# Antibody variants against a DUF722 domain-containing protein

The target is a DUF722 domain-containing protein: MADRIDSILRDYFSGRLELKIKQREYEIRNDRGPTDENIGGGKALNKHNRPVEDMRIRIDEDGYYKKLMKQKEDIERWIATFEPEKQKVVRYYYASKAVTWTKVAQQFHISESTAKSWRVEIKHILATVL

The starting antibody Fv, numbered sequentially along each chain: VH: QVQLQESGPGLVKPSETLSLTCTVSGFSVSDYWLHWVRQAPGKGLEWLGVIRNDGRTDYNTPFTSRLTISVDTSKNQFSLKLSSVTAADTAVYYCARSSSFRFDHWGQGTLVTVSS VL: EIVLTQSPDFQSVTPKEKVTITCRASQSGIALLHWYQQKPDQSPKLLIKHASILHSGIPSRFSGSGSGTDFTLTINSLEAEDAATYYCQQLGLNTSTFGQGTKLEIK

A model of the two together, with the target as the first chain:
């Protein structure tokens, strides 16, 4: 059963977190409200062009964008403290739900037991600091 | 076979820059986070800062204006520069590698004395 | 800033006794805590990682416990070779700090 740390790692390594960041940046550039408020058939009105530097400031100051970027940065920083081989194993495992421990063991020339223990170690540490 | 070894001048004059190099073997400086720690005579351990495998640095607050940590991947070395030294900077300086949020390998340490 | 305060600063101990050293963190929930041993004229050596996990090659007479702000290193049946200074440490992304140290001497 997946837990909170599995969800965090899955979002990051599958690319879903990066998509959320890009989607929020797009929403800010297009001066749109939350997606669920666009139910109903109204057309978007013309919007003022904004200078590139003003738009970068607006994106960087956005509360939700900052939250997503902090999530990404925290995950990246904590992952980078592990041994390079362990980093590669968790990246491979969490990239897709189709990846099995048998595939991990074959890919990295380690036992399934070793690969699972590295995941347990990483999850334990991240649960402490995330 | 993982080894770290500090090198540099053992004596530095006040107001000058303390410069040390850590030479590593058994791993690449580009794969790990690398730290400097010091210990004044008769005192405890003091963390100075880190250089990450991507080249970014974080320094202990008292040292942010004086400390520079850098890496030379071609020589498999990383370095410390501490500017404007005083007698309070006299210490044994250690380089260390971190793995999984802990210092698993340390150099032997080198004494640097700040004196006229 | 996280401050780690060890107790005691110094202890004179008899071989085969149980020794307890404490480490108190000024903040909870954000530090990975480790214990190091440093013998005279040597670099520090990792003993306990993540508060309670014995590092490879360390004798089983060493153990660690604690969580939150209060952590303990225990040496069951002290041996003469255990005379050293012991440090707790938190190692994180933005900061790392050491406790002030606890020196153990043999009576």

All structures and binding outcomes here are computational predictions, and none comes from an experiment.

## The surface around target Trp78 and Ile125

The first variant combines heavy-chain W33F and F101L with light-chain I53M. Heavy-chain Trp33 rests on target Ala80 and Thr81 and hydrogen-bonds to the Ala80 backbone, while Phe101 covers target Trp78, Thr81, Phe82 and Ile125. Light-chain Ile53 has no steady contact. Do these substitutions loosen the predicted hold?

Result: No, the predicted hold becomes far firmer, and this variant becomes the parent. Heavy-chain Phe33 keeps the packing without the hydrogen bond, Leu101 gives up only target Phe82, and light-chain Met53 stays unengaged. Smaller hydrophobic side chains seem sufficient at the heavy-chain positions, but the contacts do not explain the gain.

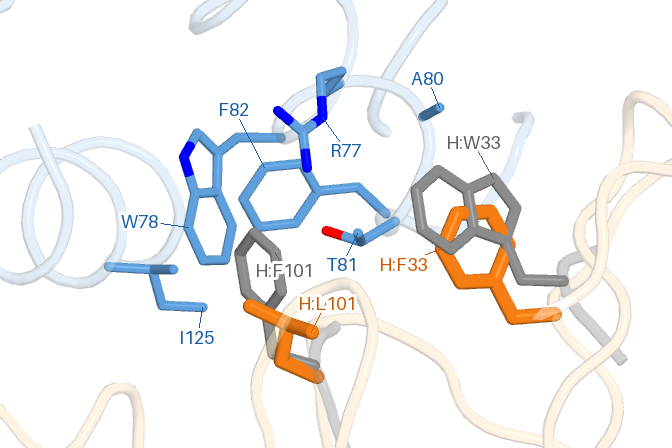
Heavy-chain F101L and W33F near target Trp78, Ala80, Thr81 and Ile125, with old side chains gray, new ones orange and target residues blue. The close-ups each come from a single predicted structure, whose polar contacts are dashed; only those that persist from model to model count as bonds in the text.

Light-chain L32D replaces a leucine lying against target Ile125 and Thr128. Does this variant retain, exceed or fall short of the parent's predicted binding?

Result: It is predicted to fall short. Asp32 only grazes target Ile125. New contacts elsewhere, with target Glu121 and Trp78, do not compensate, probably because a charged group is costly to place against a hydrophobic patch.

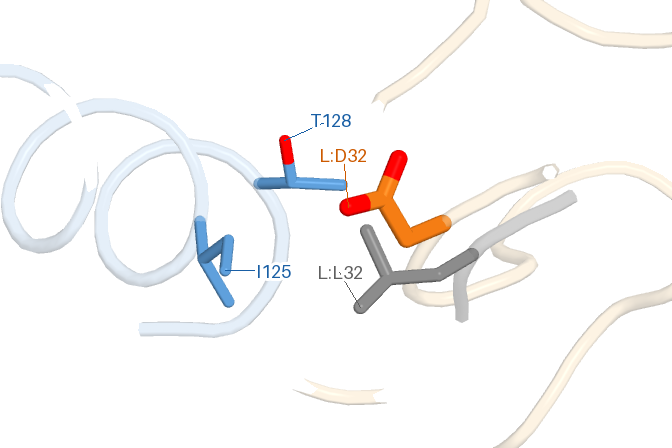
Light-chain L32D beside target Ile125 and Thr128.

Heavy-chain Y32K comes with light-chain A31L and L93E. The tyrosine packs against target Glu83 and Pro84, the alanine brushes target Trp78, Thr128 and Val129, and the leucine rests on target Arg77 and Trp78. Is this variant expected to bind worse?

Result: Yes, far worse. The antibody cannot be placed reliably on the target, so no contacts reveal which substitution is responsible.

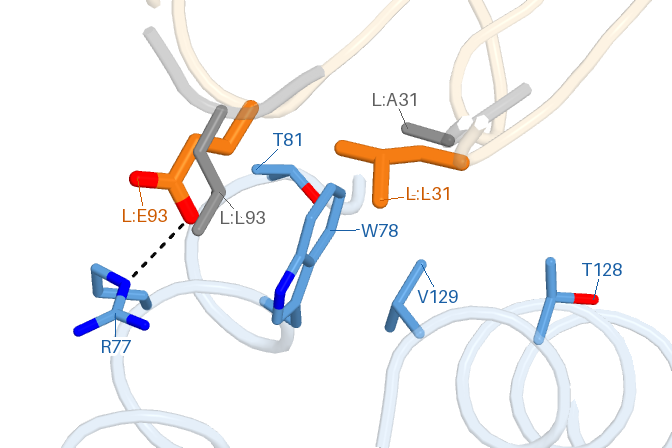
Light-chain L93E and A31L near target Arg77, Trp78, Thr128 and Val129.

## The target's Phe82–Glu83 loop and nearby helices

Consider heavy-chain D31F and S100N with light-chain L93W. Heavy-chain Asp31 touches target Pro84, while Ser100 meets target Phe82, hydrogen-bonds to Glu83 and pairs backbones with Thr81. Light-chain Leu93 lies on target Arg77 and Trp78. Does the combination reduce the modelled hold?

Result: Yes, the modelled hold is reduced. Heavy-chain Phe31 still touches target Pro84, Asn100 now bonds to the backbone of target Glu83, and light-chain Trp93 additionally reaches target Thr81. Heavy-chain Arg102 loses its salt bridge to target Glu83, a plausible cost that cannot be assigned to one substitution.

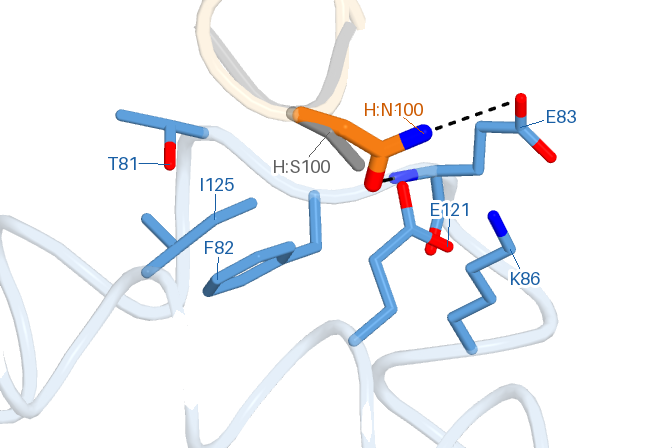
Heavy-chain S100N beside target Thr81, Phe82 and Glu83.

Heavy-chain N53V joins light-chain A31M and K49Y. The old residues only skim the target: asparagine at Ala80, alanine at Trp78, Thr128 and Val129, and the framework lysine at Glu121. Does predicted binding match, exceed or fall short of the parent's?

Result: It falls short. The valine grazes target Ala80, the methionine grazes target Thr128, and the tyrosine finds no lasting partner, although light-chain Ile30 gains target Val129. Removing a positive charge near target Glu121 may contribute.

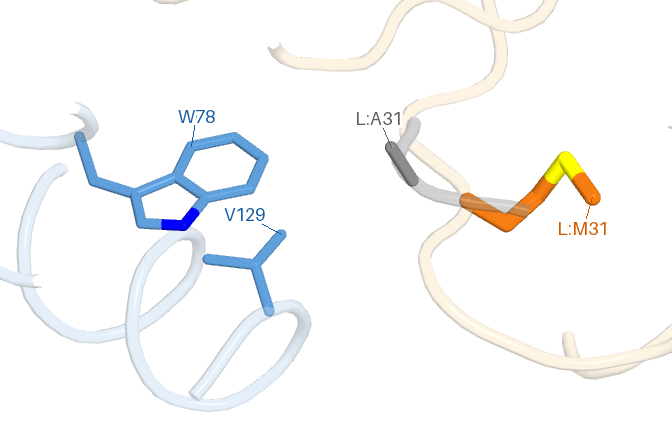
Light-chain A31M near target Trp78 and Val129.

Heavy-chain S99N alters a serine that nestles against target Glu83 and hydrogen-bonds to it. Is this variant predicted to bind worse?

Result: Yes, far worse, and no dependable bound arrangement emerges. Asparagine can also form hydrogen bonds, so its extra bulk or different geometry is the likely problem.

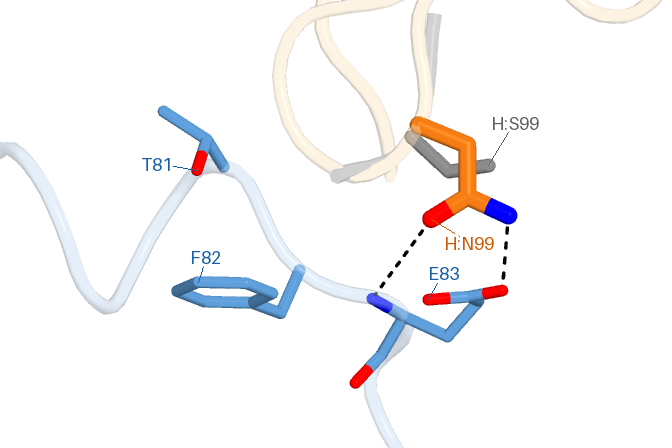
Heavy-chain S99N beside target Thr81, Phe82 and Glu83.

## The target helix from Arg77 to Thr81

Heavy-chain D54N accompanies light-chain A31N and L93E. The aspartate has no steady partner, the alanine skims target Trp78, Thr128 and Val129, and the leucine contacts target Arg77 and Trp78. Do these substitutions weaken the computed hold?

Result: Yes, the computed hold weakens. Neither asparagine settles on the target, while light-chain Glu93 keeps the packing and adds a salt bridge to target Arg77. That bridge may not repay the cost of taking a charge out of water, or the other substitutions may outweigh it.

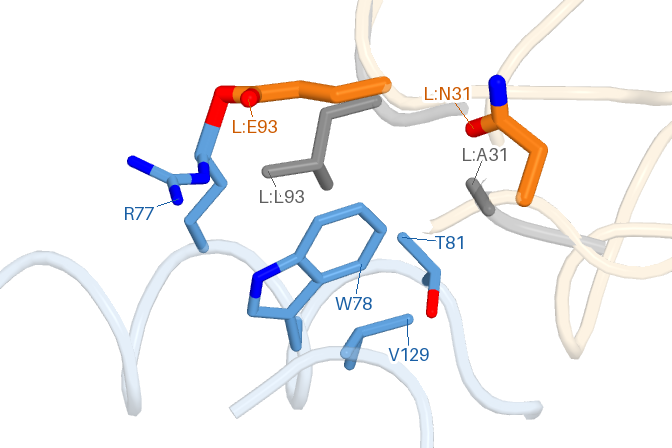
Light-chain L93E and A31N near target Arg77, Trp78 and Val129.

Now take heavy-chain N53K and L101F with light-chain S52F. The asparagine brushes target Ala80, the leucine sits against target Trp78, Thr81 and Ile125, and the serine makes no lasting contact. Does this variant keep, surpass or fall below the parent's predicted binding?

Result: It is predicted to fall far below. Yet heavy-chain Lys53 hydrogen-bonds to the target backbone at Ala80 and Phe82, Phe101 keeps the leucine's partners, and light-chain Phe52 reaches target His124. These contacts leave the loss unexplained.

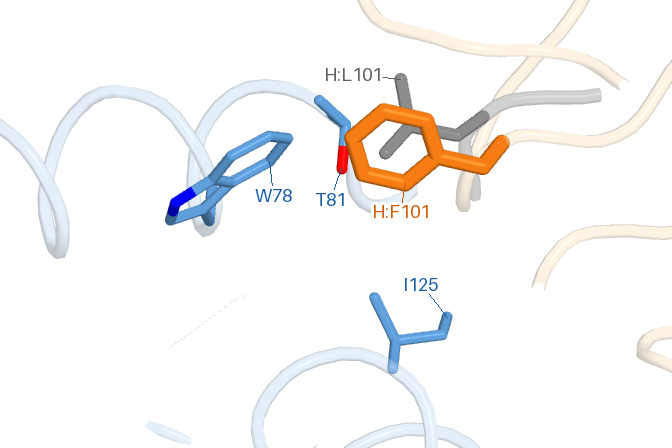
Heavy-chain L101F beside target Trp78, Thr81 and Ile125.

Heavy-chain S100N and L101F are combined with light-chain L93Q. On the target, the serine engages Thr81, Phe82 and Glu83, the heavy-chain leucine meets Trp78, Thr81 and Ile125, and the light-chain leucine meets Arg77 and Trp78. Is this variant expected to bind worse?

Result: No, better, and it becomes the parent. Heavy-chain Asn100 keeps the backbone pairing, adds a hydrogen bond to target Thr81 and packs against Phe82 and Ile125. Heavy-chain Phe101 touches only target Thr81, and light-chain Gln93 hydrogen-bonds to target Arg77. Light-chain Ala31 and Leu91 settle on target Trp78, Met53 reaches target Glu121, and heavy-chain Asp104 no longer sits near the like charge of target Glu83. Both heavy-chain substitutions also appear in losing variants, so their value may depend on their companions.

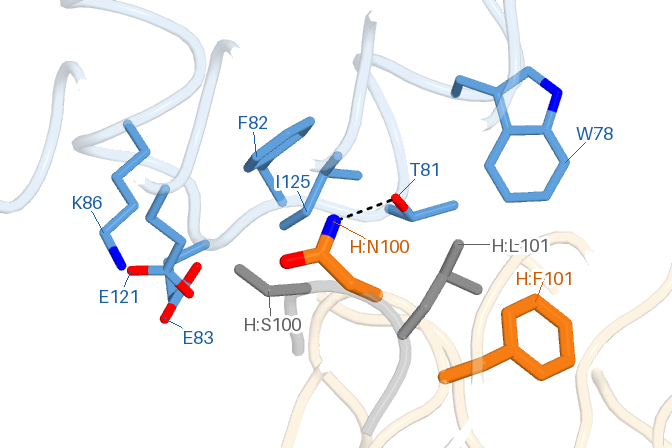
Heavy-chain S100N and L101F near target Trp78, Thr81, Phe82 and Ile125.

Heavy-chain F101L comes with light-chain I30S and Q93L. The phenylalanine touches target Thr81, the isoleucine has no steady partner, and the glutamine bonds to target Arg77. Does this reduce the predicted hold?

Result: No, the predicted hold is about the same, and the parent stays. Heavy-chain Leu101 regains target Trp78 and Ile125. Light-chain Leu93 rests on target Arg77 and Trp78, while Ser30 meets target Trp78 and Val129 and bonds to the latter's backbone. Heavy-chain losses may offset these gains: Ser99 stops packing against target Glu83, and Asn100 trades its added bond to target Thr81 and its Ile125 contact for a bond to the Glu83 backbone.

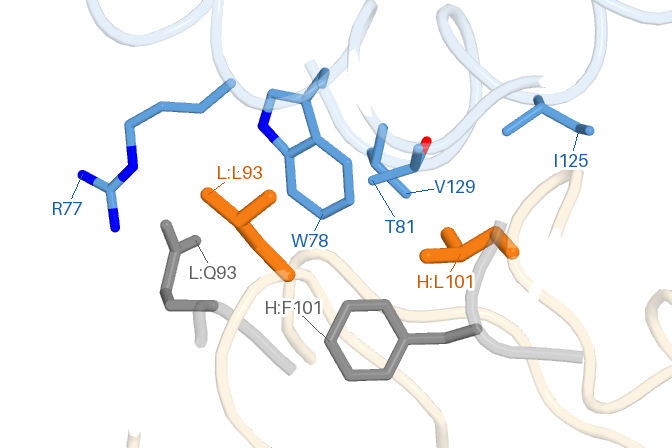
Heavy-chain F101L and light-chain Q93L near target Arg77, Trp78, Thr81 and Ile125.

## The heavy-chain CDR3 loop and its neighbours

Heavy-chain N100S alone replaces the asparagine that bonds to target Thr81 and lies against Phe82 and Ile125. Does the variant retain, exceed or fall short of the parent's modelled binding?

Result: Its modelled binding falls far short, with no trustworthy placement on the target. Serine serves in earlier parents, but this one appears to rely on asparagine's added hydrogen bond and reach.

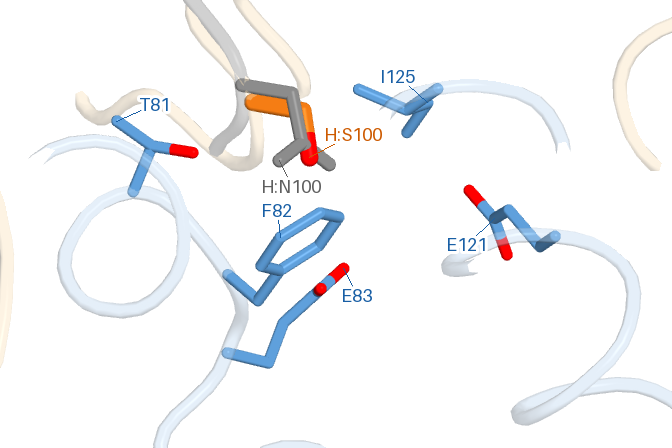
Heavy-chain N100S beside target Thr81, Phe82 and Ile125.

Heavy-chain Y32N and R102L join light-chain N94S. The tyrosine rests on target Glu83 and Pro84. The arginine forms salt bridges with target Glu83 and Glu121, though it lies near the positive Lys86, and the asparagine bonds to target Arg77. Is this variant predicted to bind worse?

Result: Yes, far worse, and its bound position is uncertain. Removing the salt bridges is a plausible cause, but the other substitutions may matter too.

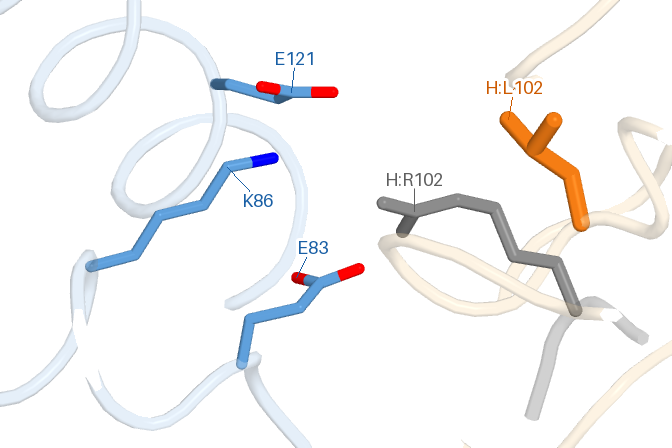
Heavy-chain R102L near target Glu83, Lys86 and Glu121.

## Around target Ile125

Light-chain L32W replaces a leucine that, in this parent, packs only against target Val129. Does it loosen the computed hold?

Result: No, the computed hold becomes firmer, and this variant becomes the parent. Trp32 spreads over target Trp78, Thr81, Ile125 and Val129, and hydrogen-bonds to Thr128 and the Ile125 backbone. Light-chain Ala31 gains a backbone bond to target Thr128, and Met53 reaches target His124. The broad ring spans both helices, which probably outweighs the lost salt bridge between heavy-chain Arg102 and target Glu121.

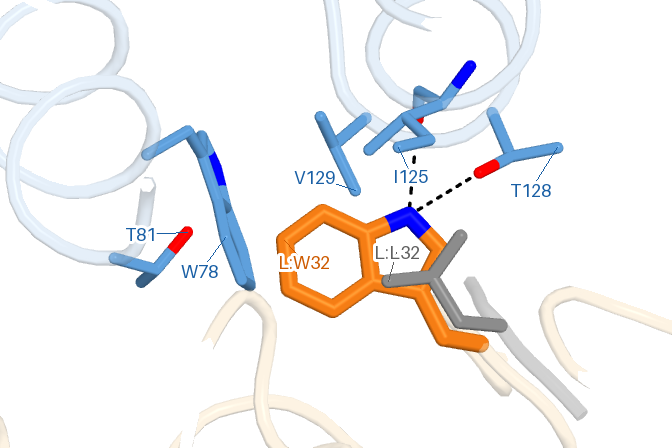
Light-chain L32W among target Trp78, Thr81, Ile125, Thr128 and Val129.

With that tryptophan in place, heavy-chain N100S again replaces the asparagine contacting target Thr81, Phe82 and Ile125. Does this variant keep, surpass or fall below the parent's predicted binding?

Result: It is predicted to fall far below, without a reliable bound structure. The tryptophan apparently cannot stand in for the asparagine's contacts.

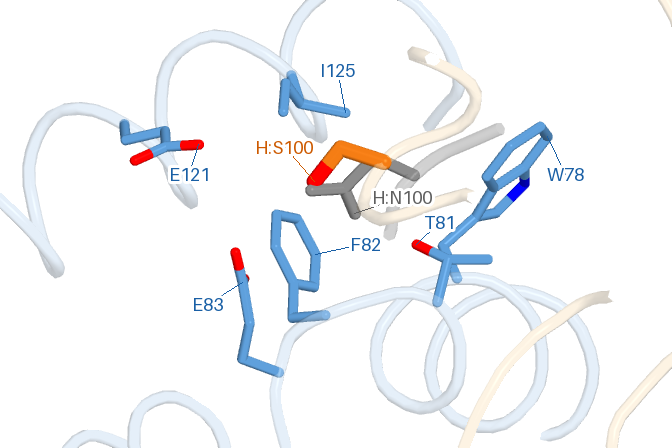
Heavy-chain N100S near target Trp78, Thr81, Phe82 and Ile125.

## The whole interface

The best design carries heavy-chain W33F and S100N with light-chain L32W, I53M and L93Q, and heavy-chain position 101 is back to phenylalanine. Its interface is confidently modelled, and it is predicted to bind far better than the start.

Its sequence: VH: QVQLQESGPGLVKPSETLSLTCTVSGFSVSDYFLHWVRQAPGKGLEWLGVIRNDGRTDYNTPFTSRLTISVDTSKNQFSLKLSSVTAADTAVYYCARSSNFRFDHWGQGTLVTVSS VL: EIVLTQSPDFQSVTPKEKVTITCRASQSGIAWLHWYQQKPDQSPKLLIKHASMLHSGIPSRFSGSGSGTDFTLTINSLEAEDAATYYCQQLGQNTSTFGQGTKLEIK

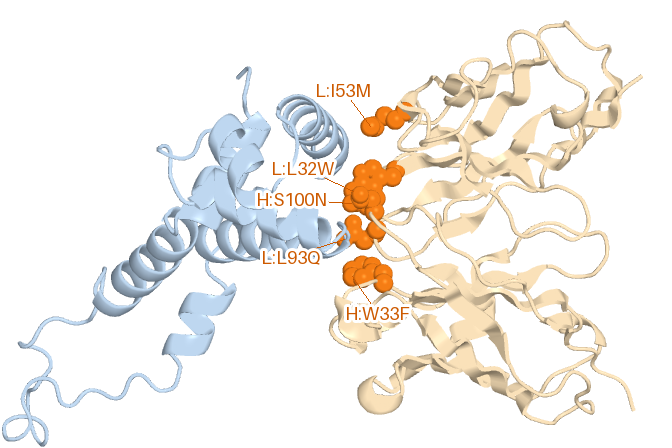
The final complex, with the target pale blue, the antibody pale orange and side chains that differ from the start as orange spheres.

The predictions favor an antibody that covers the hydrophobic surface of target Trp78, Ile125 and Val129 while making polar contacts around Thr81 and Glu83. Single substitutions give the clearest guidance: a broad tryptophan at light-chain 32, a small serine at heavy-chain 99 and, in the later parents, a hydrogen-bonding asparagine at heavy-chain 100.

Combined substitutions give weaker guidance. In the heavy chain, the predictions favor keeping Arg102 beside target Glu83, Tyr32 against target Pro84, an aromatic ring at 33, and phenylalanine or leucine at 101. Light-chain 93 accepts glutamine or leucine beside target Arg77.

The predictions argue against aspartate at light-chain 32, asparagine at heavy-chain 99 and a return to serine at heavy-chain 100. Glutamate at light-chain 93 is suspect, though never tested alone, and extra contacts at the rim do not by themselves promise better predicted binding.